Nanobody variants against a mixed acidic and hydrophobic site on PqqD

The site examined here on coenzyme PQQ synthesis protein D (PqqD) from Pseudomonadota places aspartates and lysines close to aliphatic and aromatic side chains, across helices, a strand and loops. A binder must cover the nonpolar surface without stripping water from charged groups and leaving them unpaired. All structures and binding effects described here come from computational prediction rather than measurement.

Target sequence: MFSANARINKRQDQLTSEIDGKVILLEADSGKYFAFDDISTDIWNRLDTTPLLADLCNALAKDYDADLKTIQMDVYKLISMLASNNLIEISE

Starting nanobody (VHH) sequence: QLQLVESGGGLVQAGGSMRLSCAASGTLEIVSMGWHRQAPGKQRELVAKIFYSMAKYDDSVKGRFTISRDNTKNTVYLQMNSLKVEDTAVYYCAADVLESIGSTYWGQGTQVTVSS

Predicted starting complex, target first:
Amino acid sequence: MFSANARINKRQDQLTSEIDGKVILLEADSGKYFAFDDISTDIWNRLDTTPLLADLCNALAKDYDADLKTIQMDVYKLISMLASNNLIEISE
Amino acid sequence: QLQLVESGGGLVQAGGSMRLSCAASGTLEIVSMGWHRQAPGKQRELVAKIFYSMAKYDDSVKGRFTISRDNTKNTVYLQMNSLKVEDTAVYYCAADVLESIGSTYWGQGTQVTVSS
Repeated sequence: MFSANARINKRQDQLTSEIDGKVILLEADSGKYFAFDDISTDIWNRLDTTPLLADLCNALAKDYDADLKTIQMDVYKLISMLASNNLIEISE
Repeated sequence: QLQLVESGGGLVQAGGSMRLSCAASGTLEIVSMGWHRQAPGKQRELVAKIFYSMAKYDDSVKGRFTISRDNTKNTVYLQMNSLKVEDTAVYYCAADVLESIGSTYWGQGTQVTVSS
């Protein structure tokens, strides 16, 4: 589990575009394509302005009908998956 | 690859209830699962989706339908209560994975018919 002070940084070696409001991303080192759903896209796009994990979860709690603990768990799962696929880096 | 196997569906009286199930098999990590429906001559529309544990619903089904997910079985359920004739459609299970070419994996669909 990441600390509340964790900062989520997008890796820069990716080609991105958006189709029908959903992110499509090519990870250049692996050659893998990633297709985000609408919620993953929303979270991904928010990282540009809200990279601190605590702030990100608090912002999502204002926009989604879910309690903060549920949002924190879901964001943790997504962030872990993004990191394991070399799409983000986490600094503390 | 990801395969989706739907079960449930059939004929039900208006005001009745029905539960749909969809099990995912494969090695891909699933970010969200959900249900879409398509009535004859209409576009496929989202009914409900669950992102890990956060759920969202189309306005037409809020309060009547409940989506849930069993993480141990990679299975999503749609409990449909207070069914109306306008709920009649083919219901498709959908799963979104992060690592995918294309957007969404789809089931074959199951017919739900609500009679008055």

Residues are numbered sequentially along each chain, not by an antibody scheme. Every mutation is in the binder, and each round is compared with the running best, initially the starting design.

Round 1. L98F and E99A alter CDR3. Leu98 lies against target Phe34, Phe36, Met81 and Leu82 and shares a backbone hydrogen bond with Ala35, while Glu99 touches target Phe34 and forms a salt bridge with Lys32. The pair is predicted to be tolerated, without gain, and is not kept. Phe98 adds contact with target Asn85 but lacks the backbone bond, and Ala99 retains only Phe34. The larger ring may offset the lost polar interactions, or these may contribute little.

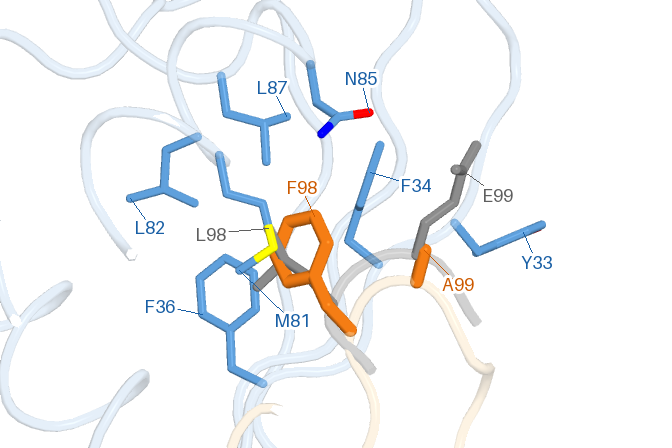
L98F and E99A, with old side chains in gray, new ones in orange and target residues, including Phe34, Phe36, Met81 and Asn85, in blue. Dashes in these pictures mark polar contacts in a single prediction; the description keeps to bonds found in a majority of the models.

Round 2. Y52F removes the hydroxyl from a CDR2 ring that rests on target Asp74, Lys77 and Leu78. The variant is superior by the score and becomes the running best. Phe52 keeps those neighbours and adds Met81; elsewhere, binder Glu29 gains a hydrogen bond to target Asn85, and binder Phe51 meets Asp37. A wholly nonpolar ring probably sits more comfortably beside leucine and methionine.

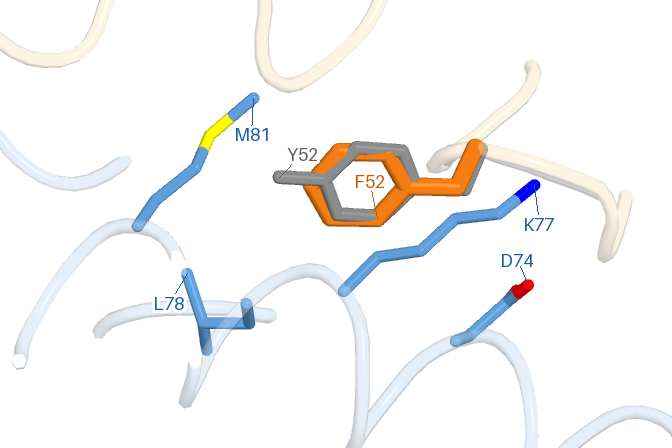
Y52F beside target Asp74, Lys77, Leu78 and Met81.

Round 3. S100G deletes a CDR3 side chain where the backbone is hydrogen-bonded to that of target Tyr33. The prediction is neutral, and the running best stands. Gly100 preserves the bond, which plausibly needs no help from a side chain. Binder Ser103 gains a hydrogen bond to the backbone of target Ala35, while Glu29 loses its bond to target Asn85.

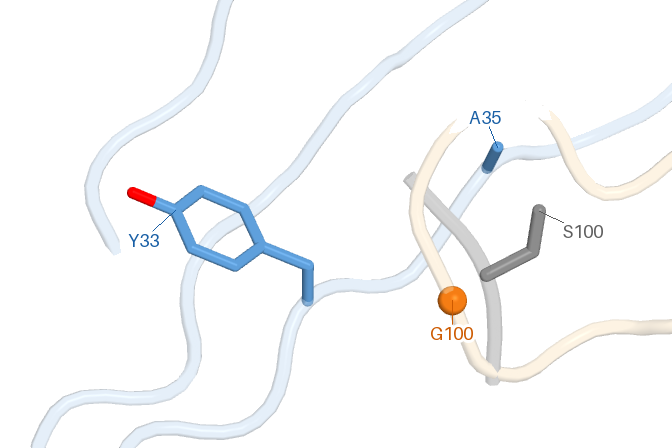
S100G with target Tyr33 and Ala35.

Round 4. M54T and A55P change adjacent CDR2 residues. Met54 contacts target Ile39, Tyr64 and Ala66 and makes a backbone hydrogen bond to Asp74; Ala55 has no consistent partner. Together the mutations are predicted to be advantageous, and both are carried forward. Thr54 gives up Ile39 but adds a side-chain hydrogen bond to Asp74, as binder Ser53 loses its own, and Pro55 grazes target Asp65. The new bond may help, as may stiffening of the loop by proline, but their effects are not separated.

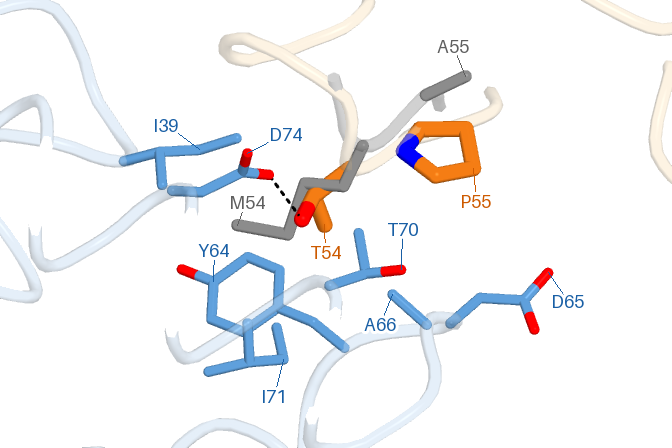
M54T and A55P near target Tyr64, Asp65, Ala66 and Asp74.

Round 5. T54I replaces the threonine that touches target Tyr64 and Ala66 and engages Asp74 through both backbone and hydroxyl. The result is far inferior by the score, so threonine stays. Ile54 contacts target Tyr64 and Ile71 but makes neither bond to Asp74. Although binder Ser53 regains its side-chain bond there, a bulkier branched group probably prevents position 54 from seating against the carboxylate.

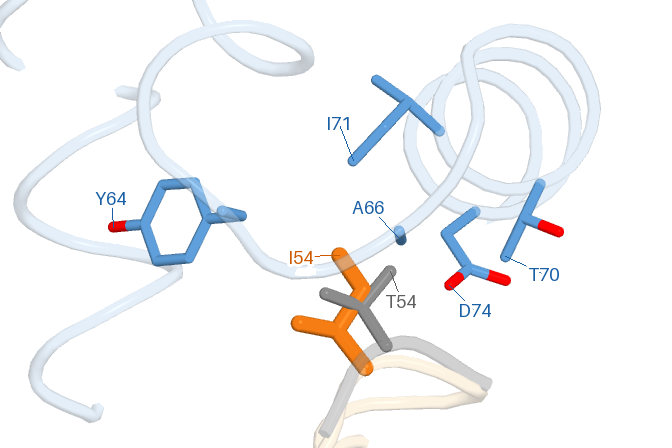
T54I among target Tyr64, Ala66, Ile71 and Asp74.

Round 6. E29M in CDR1 accompanies F51L in CDR2. Glu29 touches target Met81, and Phe51 sits among target Ile39, Ser40, Ile43, Asp74 and Leu78. This combination is predicted to be severely damaging and is dropped. Met29 still meets Met81, whereas Leu51 reaches only Ile39, and binder Lys49 loses its salt bridge to target Asp37. An underfilled space around position 51 is the likeliest cause, though E29M may contribute.

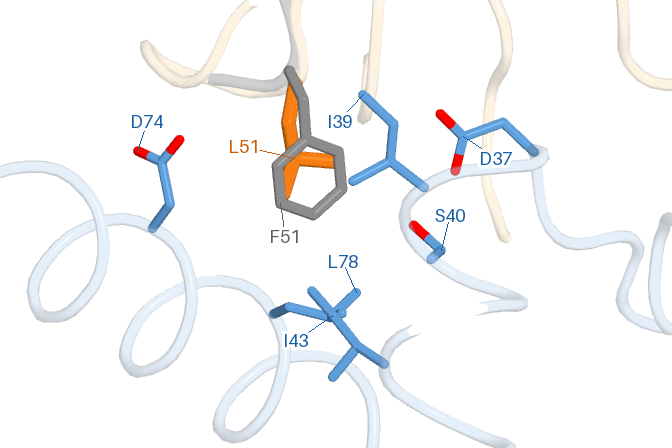
F51L with target Ile39, Ser40, Ile43, Asp74 and Leu78.

Round 7. S103A takes the hydroxyl from a CDR3 serine lying against target Ala35. The mutation is predicted to be tolerated, leaving the running best unchanged. Ala103 has no persistent target contact, suggesting that the serine's contact is worth little.

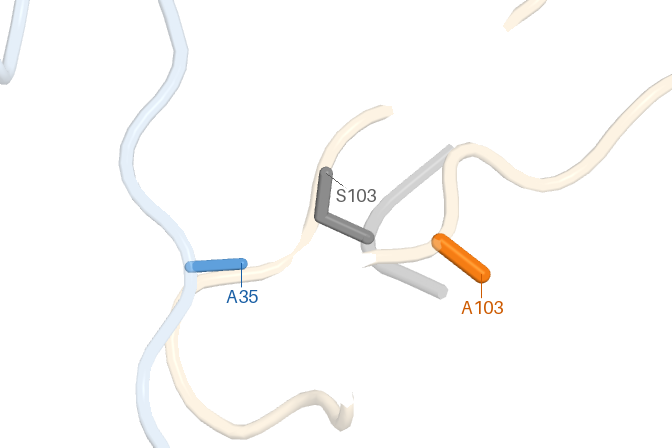
S103A near target Ala35.

Round 8. T54M and L98T affect separate loops. Thr54 bonds to target Asp74 beside Tyr64 and Ala66, while Leu98 contacts target Phe34, Phe36, Met81, Leu82 and the Ala35 backbone. By the score the variant is greatly inferior, and it is set aside. Met54 adds target Ile71 but keeps only the backbone bond to Asp74. Thr98 retains just Phe36 and Met81 and loses the bond to Ala35. A small polar residue probably suits that hydrophobic patch poorly, but either mutation could account for the decline.

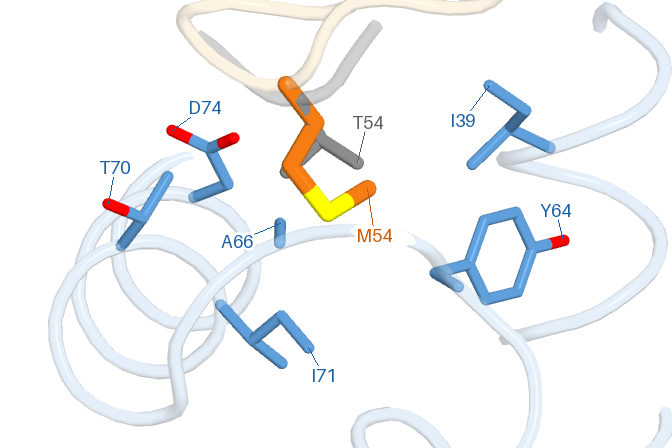
T54M with target Tyr64, Ala66, Ile71 and Asp74.

Round 9. F52S and T54Y replace the ring that covers target Asp74, Lys77, Leu78 and Met81 and the threonine bonded to Asp74. The predicted effect is very damaging, and neither is retained. The variant cannot be placed reliably on the target, so its contacts are unknown. Lost nonpolar surface at position 52 and crowding at 54 are possible explanations.

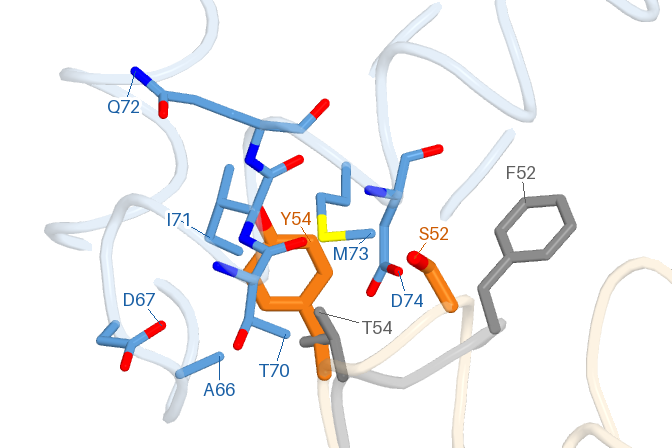
T54Y and F52S, laid onto the earlier design's pose, with target Ala66, Thr70, Ile71 and Asp74.

Round 10. T54S removes only a methyl group from the residue that touches target Tyr64 and Ala66 and bonds to Asp74. It is far inferior by the score, and the running best is unchanged. Ser54 keeps both hydrogen bonds but loses contact with Tyr64 and Ala66. Taken with T54I, this suggests that threonine offers a useful combination of hydrogen bonding and compact nonpolar contact, with the methyl perhaps also orienting the hydroxyl.

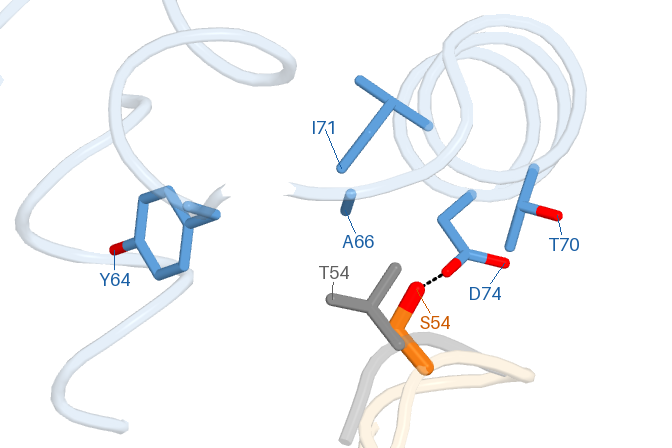
T54S beside target Tyr64, Ala66 and Asp74.

Round 11. E99I and S103K make CDR3 more positive. Glu99 pairs with target Lys32 and touches Phe34, and Ser103 adjoins target Ala35. The mutations are predicted to be damaging and are not adopted. Ile99 contacts target Phe34 and Asn85 without the salt bridge, while Lys103 only brushes Ala35. Because round 1 loses the same bridge at no net cost, its loss may not be the whole explanation.

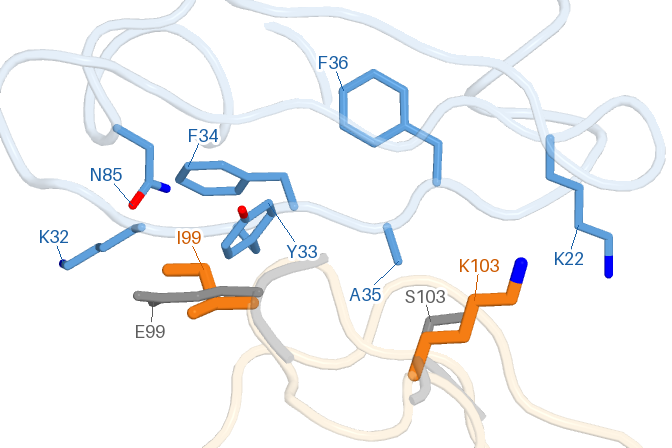
E99I and S103K with target Lys32, Phe34, Ala35 and Asn85.

Round 12. F51P and L98G replace the ring beside target Ile39, Ile43 and Leu78 and the leucine against target Phe34, Phe36, Met81 and Leu82. A severely damaging effect is predicted, and the variant is discarded. No dependable bound arrangement emerges. Both mutations remove hydrophobic bulk and change backbone flexibility, which could plausibly disrupt both loops.

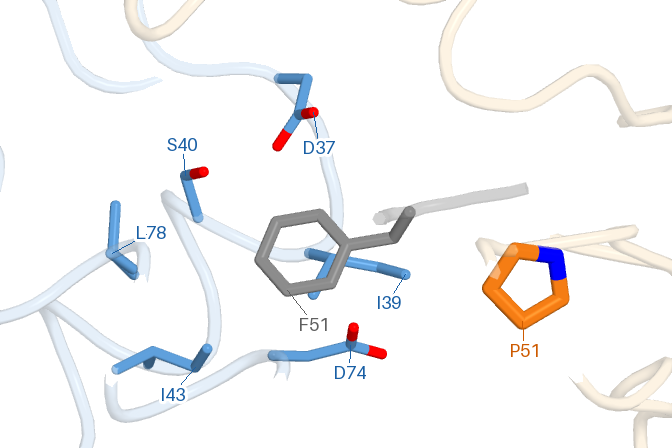
F51P with target Ile39, Ser40, Ile43 and Leu78.

Round 13. V97W enlarges a CDR3 residue in marginal contact with target Ala35. The variant is inferior by the score, so valine remains. Trp97 makes the same glancing contact, and binder Lys56 now touches target Ile39. These contacts do not explain the decline.

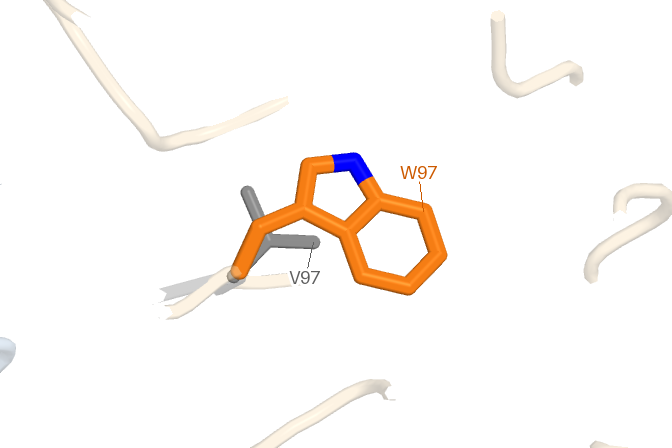
V97W, with no target residue close enough to be drawn.

Round 14. F51W is combined with S100G. Phe51 contacts target Ile39, Ser40, Ile43, Asp74 and Leu78, while Ser100 in the running best only skims target Tyr33 and Ala35. The pair is predicted to be advantageous and enters the running best. Trp51 extends to target Val75 and forms a hydrogen bond with Ser40, and Gly100 bonds backbone to backbone with Tyr33. Binder Lys56 gains contact with target Ile39, while Thr54 loses target Tyr64. The indole probably fills the space better while offering a polar NH. The neutral result for S100G in round 3 points toward F51W, but that comparison uses an earlier background, so glycine may also contribute.

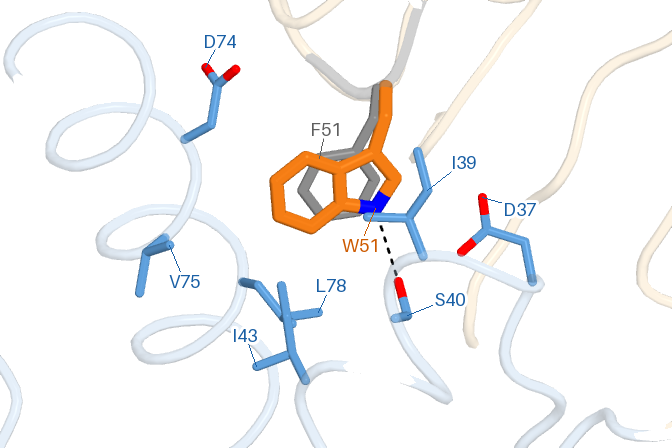
F51W among target Ile39, Ser40, Ile43, Val75 and Leu78.

Round 15. S32T adds a methyl to the CDR1 serine that is hydrogen-bonded to target Asp37. By the score it is inferior, and serine is kept. Thr32 maintains the bond, but binder Lys49 loses its salt bridge to the same aspartate. The added bulk may disturb the way these residues share the carboxylate.

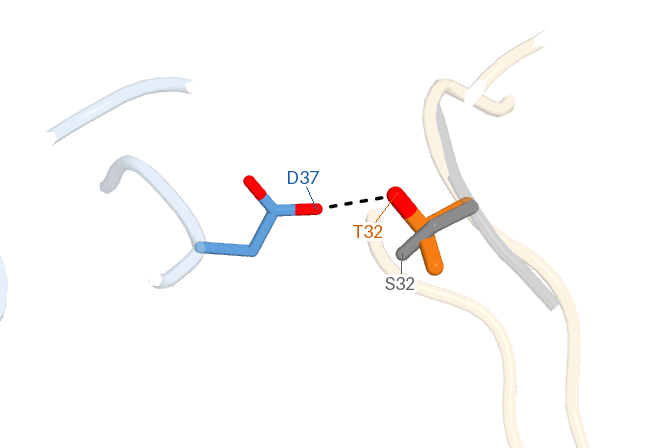
S32T beside target Asp37.

Round 16. E29W and G100W put tryptophans in place of the glutamate touching target Met81 and the glycine bonded to the backbone of target Tyr33. The combination is predicted to be strongly damaging and is not carried forward. Both contacts persist, but neither ring finds an additional partner, and binder Glu99 no longer lies closely against target Lys32. Poorly accommodated bulk is possible, although the contacts explain little of so large an effect.

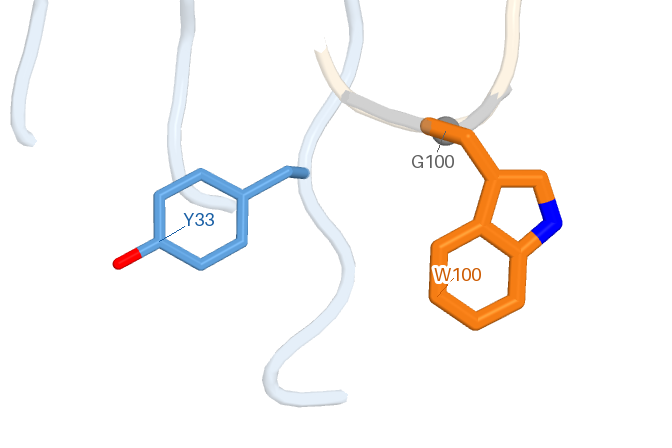
G100W beside target Tyr33.

The best design overall is that of round 14, which carries F51W, Y52F, M54T, A55P and S100G. It is far superior to the start by the score, and its interface is predicted with confidence.

Final sequence: QLQLVESGGGLVQAGGSMRLSCAASGTLEIVSMGWHRQAPGKQRELVAKIWFSTPKYDDSVKGRFTISRDNTKNTVYLQMNSLKVEDTAVYYCAADVLEGIGSTYWGQGTQVTVSS

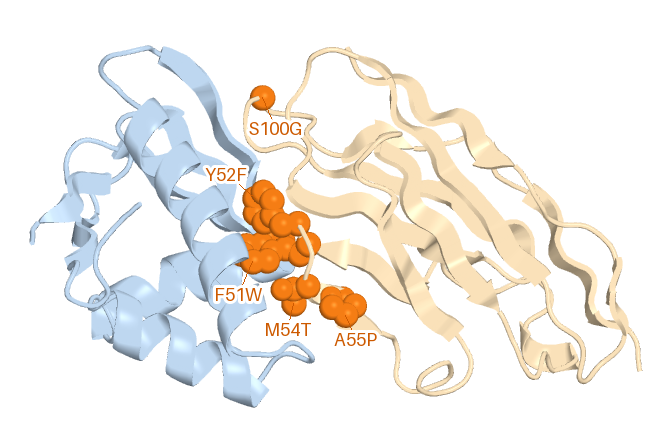
The final complex, with the target in pale blue, the binder in pale orange and side chains that differ from the start as orange spheres.

The predictions favor a binder that covers the target's nonpolar patches and supplies partners for the neighbouring aspartates. In CDR2, this means a large aromatic residue at position 51, with tryptophan reaching target Ile39, Ile43, Val75 and Leu78 and bonding to Ser40. It also means phenylalanine at 52, against target Leu78 and Met81, and threonine at 54, bonded to target Asp74 and accompanied by proline at 55. In CDR3, position 98 appears to need a sizeable hydrophobic residue, such as leucine or phenylalanine, against target Phe34, Phe36, Met81 and Leu82, while a small residue at 100 suffices for backbone pairing with target Tyr33. Binder Ser32, Lys49 and Lys56 provide the modelled polar partners for target Asp37 and Asp38.

The predictions disfavor isoleucine or serine at binder position 54, extra bulk at 32 or 97, and tryptophans at 29 and 100 together. They also disfavor E99I with S103K, and every tested combination that puts a small side chain at 52 or 98 or a nonaromatic one at 51.